# A nanobody against a dodecin domain-containing protein

The target was a dodecin domain-containing protein from an Acidimicrobiia bacterium: MPDRLDSNAVKIIEIMGVSTKSYEEAVDHAVAKAAESINGITNVEIITQTATVRDGNVVRYEATVKLSFVVR

The starting binder was a nanobody (VHH): EVQLVESGGGTVQPGGSLRLSCEVSGTISSVNIMGWDRQAPGKQRELVATITSSDIINYADSVKGRFAISRDKDKNTVYLEMNNLKPEDTAVYYCDVRPLDFRSRRLKDSWGQGTQVTVSS

Predicted starting complex, target first:
Amino acid sequence: MPDRLDSNAVKIIEIMGVSTKSYEEAVDHAVAKAAESINGITNVEIITQTATVRDGNVVRYEATVKLSFVVR
Amino acid sequence: EVQLVESGGGTVQPGGSLRLSCEVSGTISSVNIMGWDRQAPGKQRELVATITSSDIINYADSVKGRFAISRDKDKNTVYLEMNNLKPEDTAVYYCDVRPLDFRSRRLKDSWGQGTQVTVSS
């Protein structure tokens, strides 16, 4: 299937999603939060995965993602 | 390994309704974007609707208020309910399933062969 060509340009942002449970949820949070102000998410790419650790335990999963949106 | 089974296309009169279904088999990442594109003859493929794994929904302006996307997470199935159909909605509709692959760090596309929707008097 050829790539979609809805627009000749896309908006790209970097955002760090966070979660106490998992990297998957951290990414979902980033997507959900970005979608509050921008429609048309077409792509997600993980840039980094990090964590905040306290007393030997992961207390925050951190996923920095590049999100792509259709330009309107 | 991901397989898509599309159904629900057909021919209807203007003002009619159709419901497209796309059942996804196999195991996919819980982080994903699912949706529907369409392509009319001689035109570029366009986005119709998407739904994320966190239930964020987006519609093309041309279908907003007439189409509704939904999914059943237990069945890994995505639906497109199309109401008040118009001749300009005539196109091949493609299911698109894009799970996030944490190893490649990218969405990994899978799509069906498409189902024809024809709206004619």
């Amino acid at each position: 299937m050829p790539d979609r060509l809805d627009s000749n340009a896309v908006k790209i942002i970097e955002i760090m999603g966070v979660s106490t449970k998992s990297y998957e949820e951290a990414v979902d949070h980033a997507v959900a939060k970005a979608a509050e102000s921008i429609n048309g998410i077409t792509n997600v790419e993980i840039i980094t995965q990090t964590a905040t650790v306290r007393d030997g335990n992961v207390v925050r999963y951190e996923a920095t993602v590049k999100l792509s949106f259709v330009v309107r | 390994e991901v397989q898509l089974v599309e159904s629900g296309g057909g021919t209807v009169q203007p003002g009619g309704s159709l419901r497209l279904s796309c059942e996804v088999s196999g195991t996919i990442s819980s982080v994903n974007i699912m949706g529907w594109d369409r392509q009319a003859p001689g035109k570029q493929r366009e986005l119709v609707a998407t739904i994320t794994s966190s239930d964020i929904i987006n519609y093309a302006d041309s279908v907003k208020g007439r189409f509704a996307i939904s999914r059943d997470k237990d069945k890994n199935t995505v639906y497109l309910e199309m109401n008040n159909l118009k001749p300009e909605d005539t196109a091949v509709y493609y299911c698109d399933v894009r799970p996030l692959d944490f190893r490649s760090r990218r969405l990994k596309d899978s799509w069906g062969q498409g189902t024809q929707v024809t709206v004619s008097s």

The site comprised a target helix running from Tyr23 to Glu36, a strand from Thr42 to Gln49, the loop between them and the N-terminus. The nanobody's CDR1 and CDR2 loops met the helix, while CDR3 reached both helix and strand. Residues were numbered sequentially along each chain, not by an antibody scheme.

Structures and outcomes alike were computed rather than measured, each effect coming from a comparison of predicted interfaces. Every round started from the best design so far, the baseline, and was judged against it. All substitutions were in the binder.

## CDR3 between helix and strand

Round 1 combined p.Leu100Phe and p.Leu107Asp in CDR3. Leu100 had rested against target Val27 and Ile46, and Leu107 against target Asn43. The variant was predicted to bind much more weakly. No reliable pose emerged, but a ring may have crowded the space between helix and strand, or a charge may have been costly at 107.

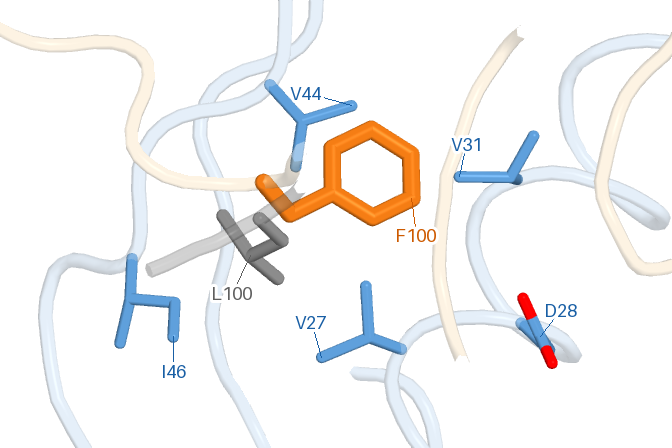
Close-up of p.Leu100Phe overlaid on the baseline pose, with the old side chain gray, the new one orange and target residues, including Val27, Val44 and Ile46, blue. Each close-up shows one of several predicted models, with close polar atoms joined by dashes; the discussion ignores those that don't recur across predictions.

Round 2 paired p.Leu100Phe with p.Phe102Thr. Like Leu100, Phe102 had touched target Val27 and Ile46, and it also reached Tyr23 and Glu24. Predicted binding was far weaker, and the binder could not be placed with confidence. Threonine probably covered too little of this largely nonpolar patch, though the ring at 100 remained a suspect.

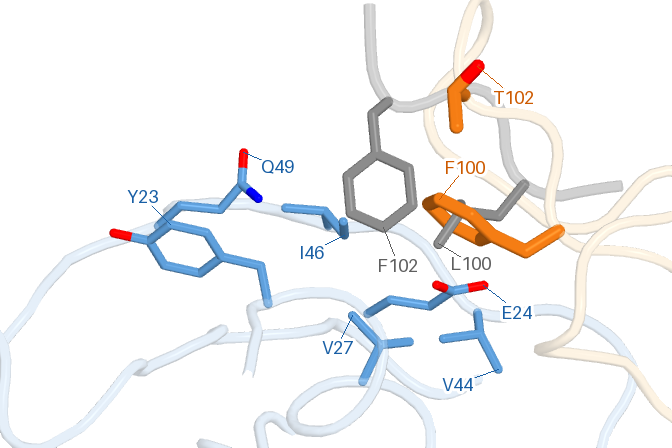
The p.Leu100Phe and p.Phe102Thr substitutions beside target Tyr23, Glu24, Val27 and Ile46.

In round 3, p.Ser54Ala changed a CDR2 residue that grazed target Asp28 and Ala32, while p.Leu100Tyr replaced the leucine on target Val27 and Ile46. This design was predicted to bind far more weakly. Its contacts were uncertain. Another loss with a ring at 100 suggested limited room there, without isolating that substitution.

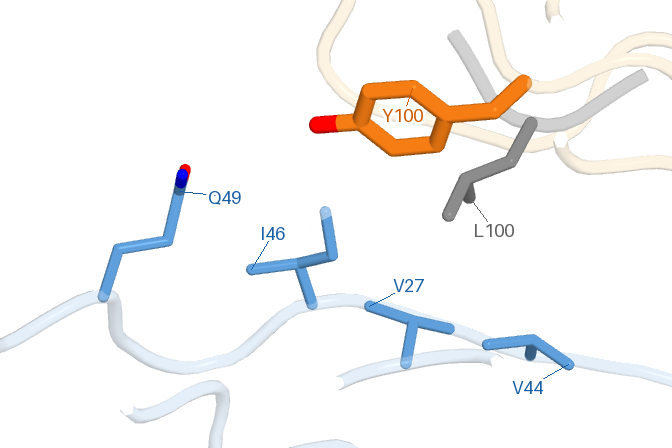
An overlay of p.Leu100Tyr on the baseline pose, near target Val27, Val44 and Ile46.

## The edge of the target strand

Round 4 introduced p.Arg105Leu and p.Leu107Ala in CDR3. Arg105 had lain against target Ile46, paired with it backbone to backbone and hydrogen-bonded to the Ile47 backbone; Leu107 had covered target Asn43. Much weaker binding was predicted, with no dependable pose. Leucine could not have made side-chain hydrogen bonds, and alanine probably offered the strand too little surface.

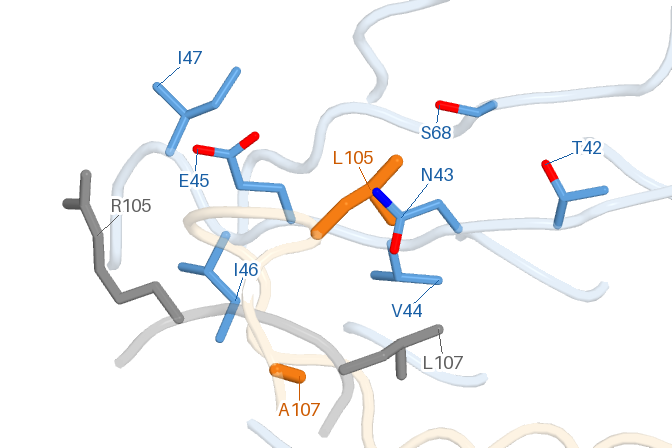
The p.Arg105Leu and p.Leu107Ala substitutions on the baseline pose, along target Asn43, Ile46 and Ile47.

Round 5 tested p.Tyr59Phe in CDR2 and p.Arg106Gly in CDR3. Tyr59 had no persistent target contact, whereas Arg106 leaned on target Glu45 and formed a salt bridge with it. The pair was predicted to bind much more weakly, and its placement was unresolved. Losing the charge pair and loosening the loop with glycine were plausible causes, although the missing tyrosine hydroxyl could also have mattered.

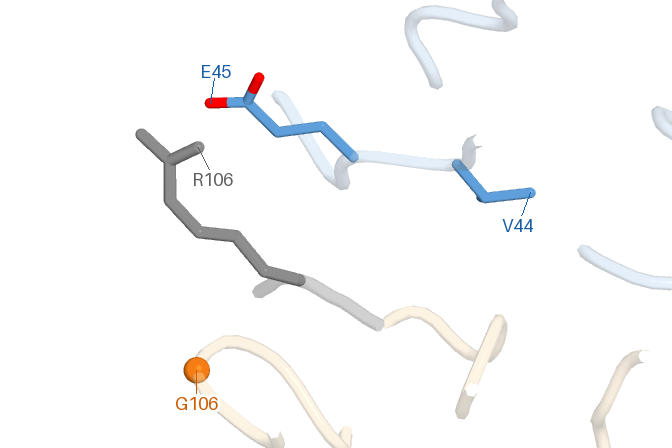
An overlay of p.Arg106Gly on the baseline pose, beside target Val44 and Glu45.

Round 6 made p.Arg105Leu and p.Leu107Val, altering the arginine at target Ile46 and Ile47 and the leucine at target Asn43. Predicted binding fell steeply, leaving no trustworthy contacts to inspect. Valine preserved more bulk than alanine had, so the repeated loss of Arg105 was a likely factor, but shortening residue 107 could have hurt both times.

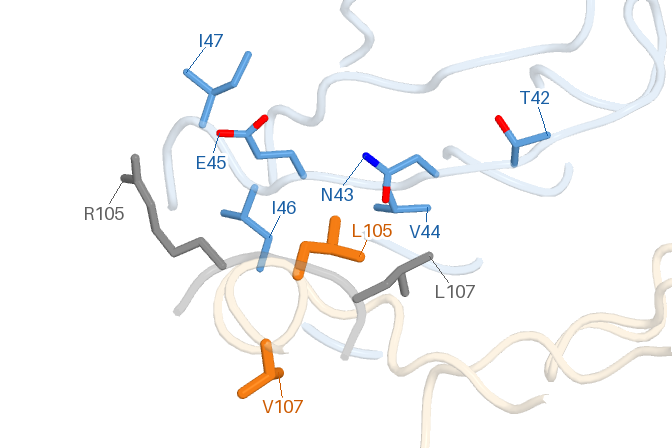
The p.Arg105Leu and p.Leu107Val substitutions on the baseline pose, along target Thr42 to Ile47.

In round 7, p.Ser53Arg accompanied p.Arg105Tyr. Ser53 in CDR2 had hydrogen-bonded to target Asp28, and Arg105 had engaged target Ile46 and Ile47. The result was predicted to bind far more weakly and had no settled pose. Although arginine complemented Asp28 in charge, it may have been too long for the serine's place, and tyrosine may have suited the strand backbone poorly.

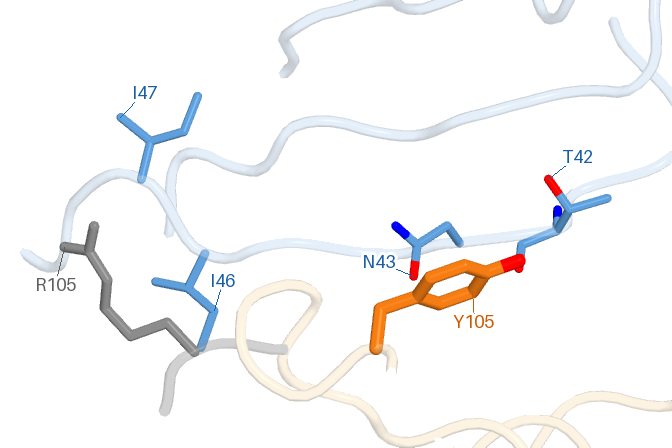
An overlay of p.Arg105Tyr on the baseline pose, near target Ile46 and Ile47.

## The helix face and its neighbors

Round 8 applied p.Leu100His and p.Phe102His to the two side chains that shared target Val27 and Ile46. Binding was predicted to be much weaker. No convincing arrangement was found; presumably the polar histidine rings were poor partners for those aliphatic residues.

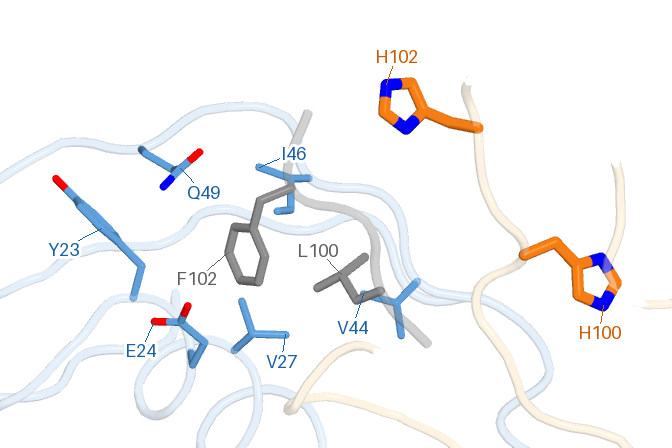
The p.Leu100His and p.Phe102His substitutions on the baseline pose, by target Tyr23, Val27 and Ile46.

Round 9 brought together p.Val31Asp and p.Ser54Ile. Binder Val31, in CDR1, had sat against target Glu24 and Val27, while Ser54 had skimmed target Asp28 and Ala32. The variant was predicted to bind much more weakly, with its position in doubt. Aspartate may have been repelled by the acidic Glu24 and Asp28, and isoleucine may have crowded the helix.

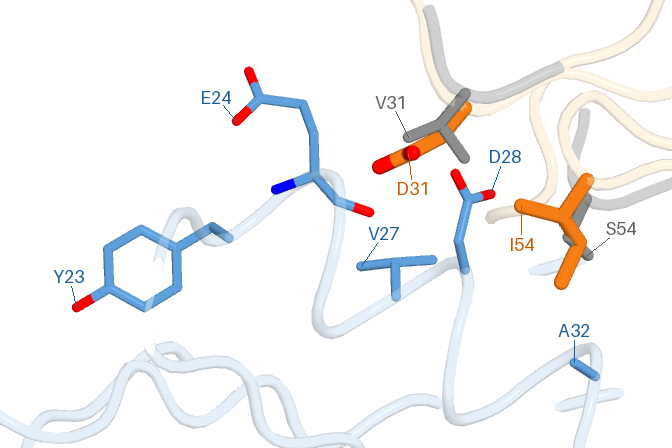
The p.Val31Asp and p.Ser54Ile substitutions on the baseline pose, facing target Glu24, Val27, Asp28 and Ala32.

Round 10 combined p.Ser54Ala and p.Ile56Val in CDR2. Ser54 had only brushed target Asp28 and Ala32, and Ile56 had contacted target Ala35. This design was predicted to bind more tightly. Ala54 now nestled against Asp28, and Val56 kept the Ala35 contact. Small nonpolar side chains may have fitted the helix more closely, though their contributions could not be separated. Both were carried into the new baseline.

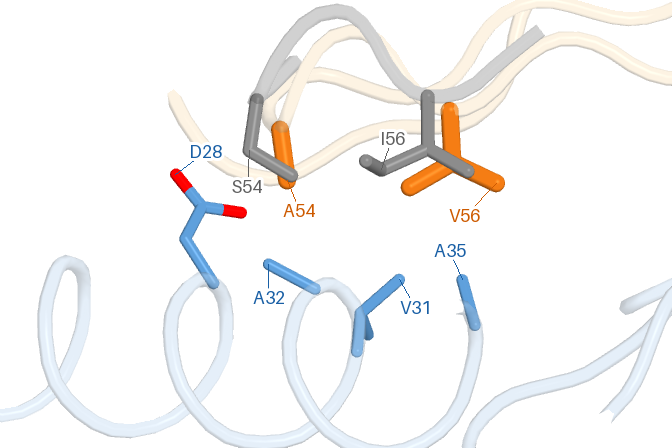
The p.Ser54Ala and p.Ile56Val substitutions beside target Asp28, Ala32 and Ala35.

Round 11 tried p.Phe102Met and p.Arg105His. Phe102 had spanned target Tyr23, Glu24, Val27 and Ile46, and Arg105 had held target Ile46 and Ile47. The prediction was for far weaker binding. Met102 retained only Ile46. His105 kept the packing and backbone pairing with Ile46 but traded the Ile47 hydrogen bond for one to target Gln49. Lost helix coverage was a likely cause, perhaps compounded by that trade.

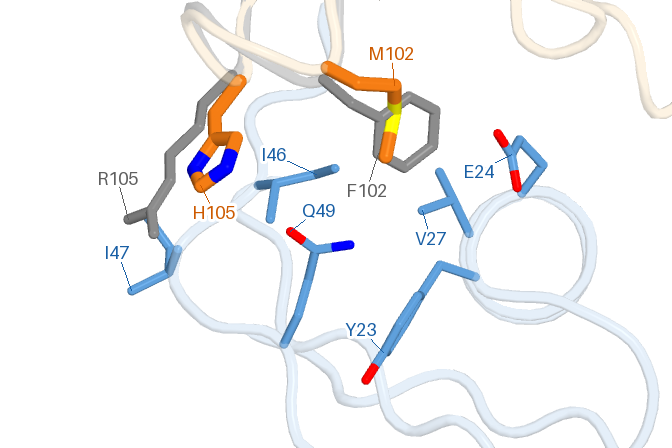
The p.Phe102Met and p.Arg105His substitutions among target Tyr23, Val27, Ile46, Ile47 and Gln49.

In round 12, p.Val56Ile restored the original residue at target Ala35, and p.Phe102Gln replaced the ring bridging helix and strand. The design was predicted to bind much more weakly and yielded no credible pose. Because the starting design had accommodated Ile56, polar glutamine on a largely nonpolar patch seemed the likelier problem.

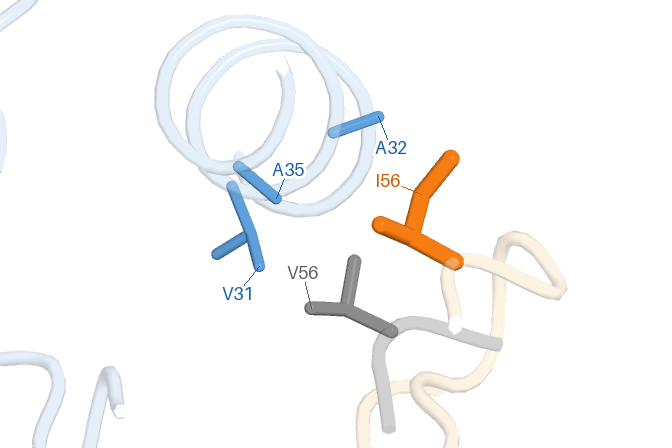
The p.Val56Ile substitution beside target Val31, Ala32 and Ala35.

Round 13 placed p.Ser30Tyr and p.Val31Trp in CDR1. Ser30 had lightly touched target Glu24 and Asp28, and binder Val31 had met target Glu24 and Val27. Predicted binding weakened sharply. Tyr30 lay against Glu24, while Trp31 reached target Val27, Asp28, Val31 and Val44 and hydrogen-bonded to Asp28. These richer contacts did not explain the loss.

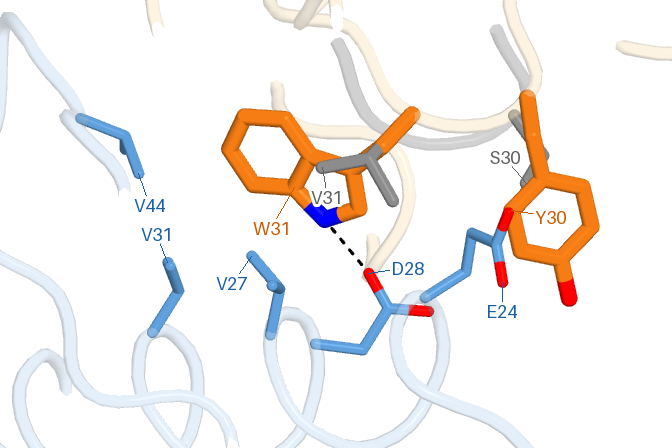
The p.Ser30Tyr and p.Val31Trp substitutions with target Glu24, Val27, Asp28, Val31 and Val44.

## CDR2 and CDR3 across the site

Round 14 made p.Arg98Lys and p.Leu100Ile in CDR3. Arg98 had hydrogen-bonded to the backbone of target Thr42 but sat near the like charge of target Arg4; Leu100 had touched target Val27 and Ile46. The variant was predicted to bind more tightly, and both substitutions joined the baseline.

Ile100 kept the leucine's partners and added target Val44, while Lys98 only grazed target Ile41 and Thr42. Elsewhere, binder Val31 gained target Asp28, and binder Ile33 gained target Val31 and Ile41. Binder Ala54, Asn58 and Arg106 lost their packing against target Asp28, Gly40 and Glu45, respectively. A better nonpolar fit, less repulsion from Arg4, or both could have accounted for the gain.

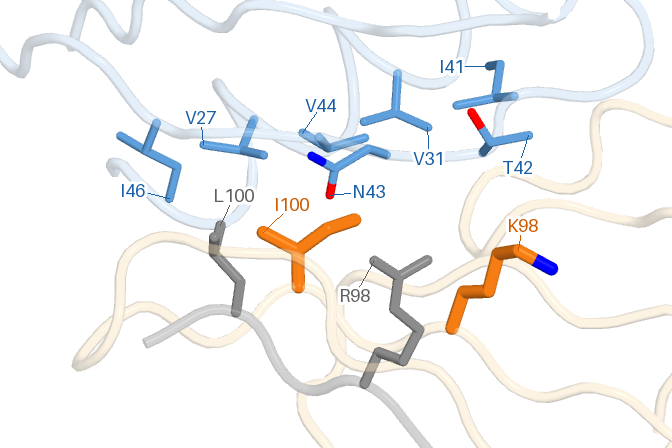
The p.Arg98Lys and p.Leu100Ile substitutions near target Val27, Ile41, Thr42, Val44 and Ile46.

Round 15 introduced p.Ala54Pro and p.Tyr59Ile. In this baseline Ala54 just reached target Asp28 and Ala32, and the Tyr59 backbone hydrogen-bonded to target Asn39. Much weaker binding was predicted. Pro54 pressed against Asp28 and Ala32, but Ile59 made no lasting contact. Either substitution may have reshaped CDR2 enough to cost the Asn39 bond.

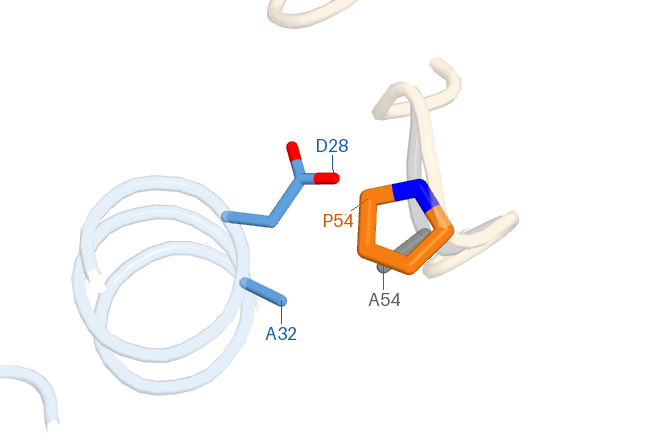
The p.Ala54Pro substitution next to target Asp28 and Ala32.

Round 16 coupled p.Phe102Tyr with p.Arg105Leu. Phe102 still covered target Tyr23, Glu24, Val27 and Ile46, and Arg105 bonded to the backbone of target Ile46 and Ile47. This pair was predicted to bind far more weakly, without a reliable pose. Every variant lacking Arg105 had fared poorly, so the loss could not be pinned on the added hydroxyl at 102.

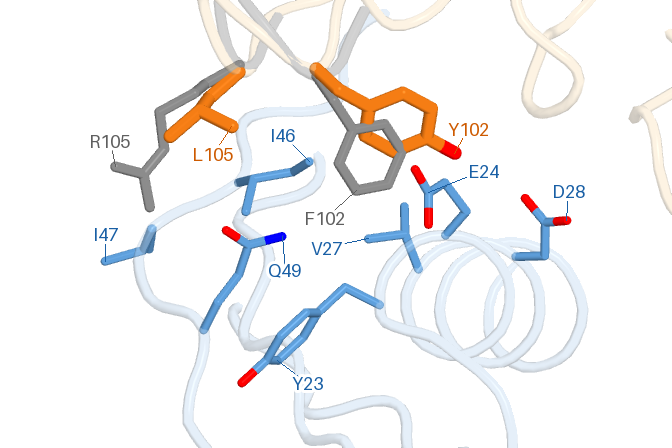
The p.Phe102Tyr and p.Arg105Leu substitutions with target Tyr23, Glu24, Val27, Ile46 and Ile47.

In round 17, p.Ser53Tyr and p.Tyr59Pro changed residues that hydrogen-bonded to target Asp28 and Asn39, respectively. Predicted binding dropped a long way. Tyr53 lay on Asp28 without the bond, and Pro59 scarcely met Asn39. Binder Asn58 gained a hydrogen bond to the target Ile38 backbone, but Ile100 lost target Ile46. The bulkier ring or proline's constrained backbone, which lacks an amide hydrogen, may have shifted the binder.

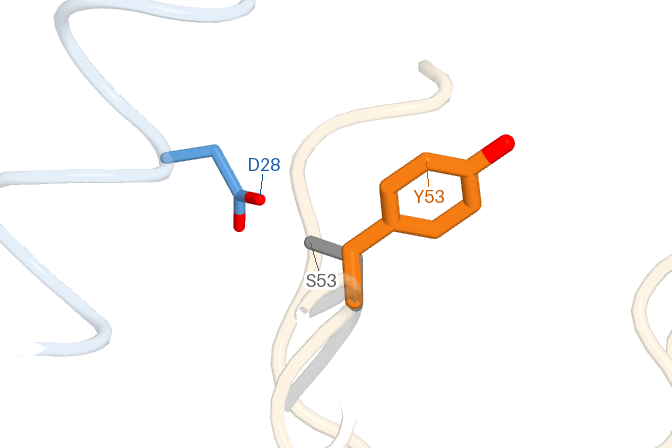
The p.Ser53Tyr substitution beside target Asp28.

Round 18 tested p.Thr50Asp and p.Leu107Phe. Thr50 in CDR2 had glanced off target Asn39, while Leu107 lay on target Asn43 and Val44 and paired backbones with Val44. The variant was predicted to bind more weakly. Phe107 preserved the leucine's contacts and Asp50 brushed target Gly40, but Tyr59 lost its bond to Asn39 and Phe102 lost target Tyr23. The new charge or the added bulk may have nudged these other contacts apart.

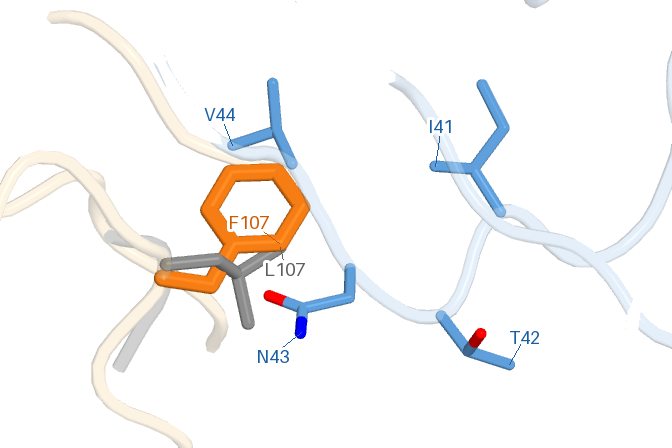
The p.Leu107Phe substitution along target Ile41, Thr42, Asn43 and Val44.

## The whole interface

The best design came from round 14 and carried p.Ser54Ala, p.Ile56Val, p.Arg98Lys and p.Leu100Ile: EVQLVESGGGTVQPGGSLRLSCEVSGTISSVNIMGWDRQAPGKQRELVATITSADVINYADSVKGRFAISRDKDKNTVYLEMNNLKPEDTAVYYCDVKPIDFRSRRLKDSWGQGTQVTVSS

It was predicted to bind much more tightly than the starting nanobody, with moderate confidence in the modelled interface.

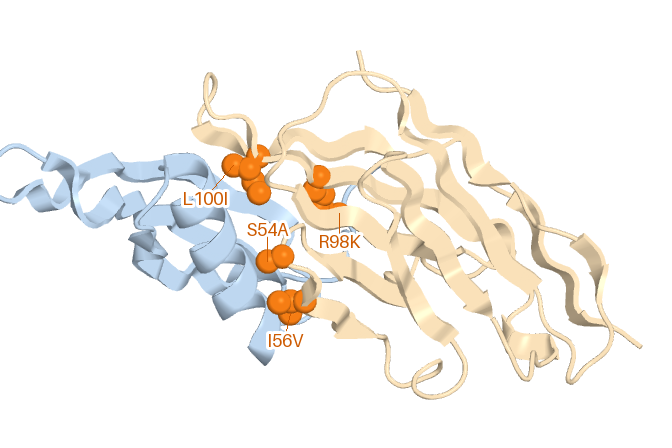
The final complex, with the target pale blue, the binder pale orange and side chains that differ from the start as orange spheres.

Since substitutions always came in pairs, preferences at single positions remained inferences. The predictions favored a nonpolar center, with binder Ile100 on target Val27, Val44 and Ile46, and Phe102 reaching from that Ile46 to the helix. Along the strand they favored Arg105 and Leu107, both paired with the target backbone, together with arginine at 106 and lysine at 98. Against the helix they favored small binder side chains: Val31, Ala54, Val56 and Ser53, the last hydrogen-bonded to target Asp28. They also favored a CDR2 shape that kept the Tyr59 backbone bonded to target Asn39.

The predictions disfavored designs with rings at binder position 100, polar or flexible replacements at 102, glycine at 106, prolines in CDR2, new aspartates at 31, 50 or 107, or large aromatics at 30, 31 or 53, even when these added contacts.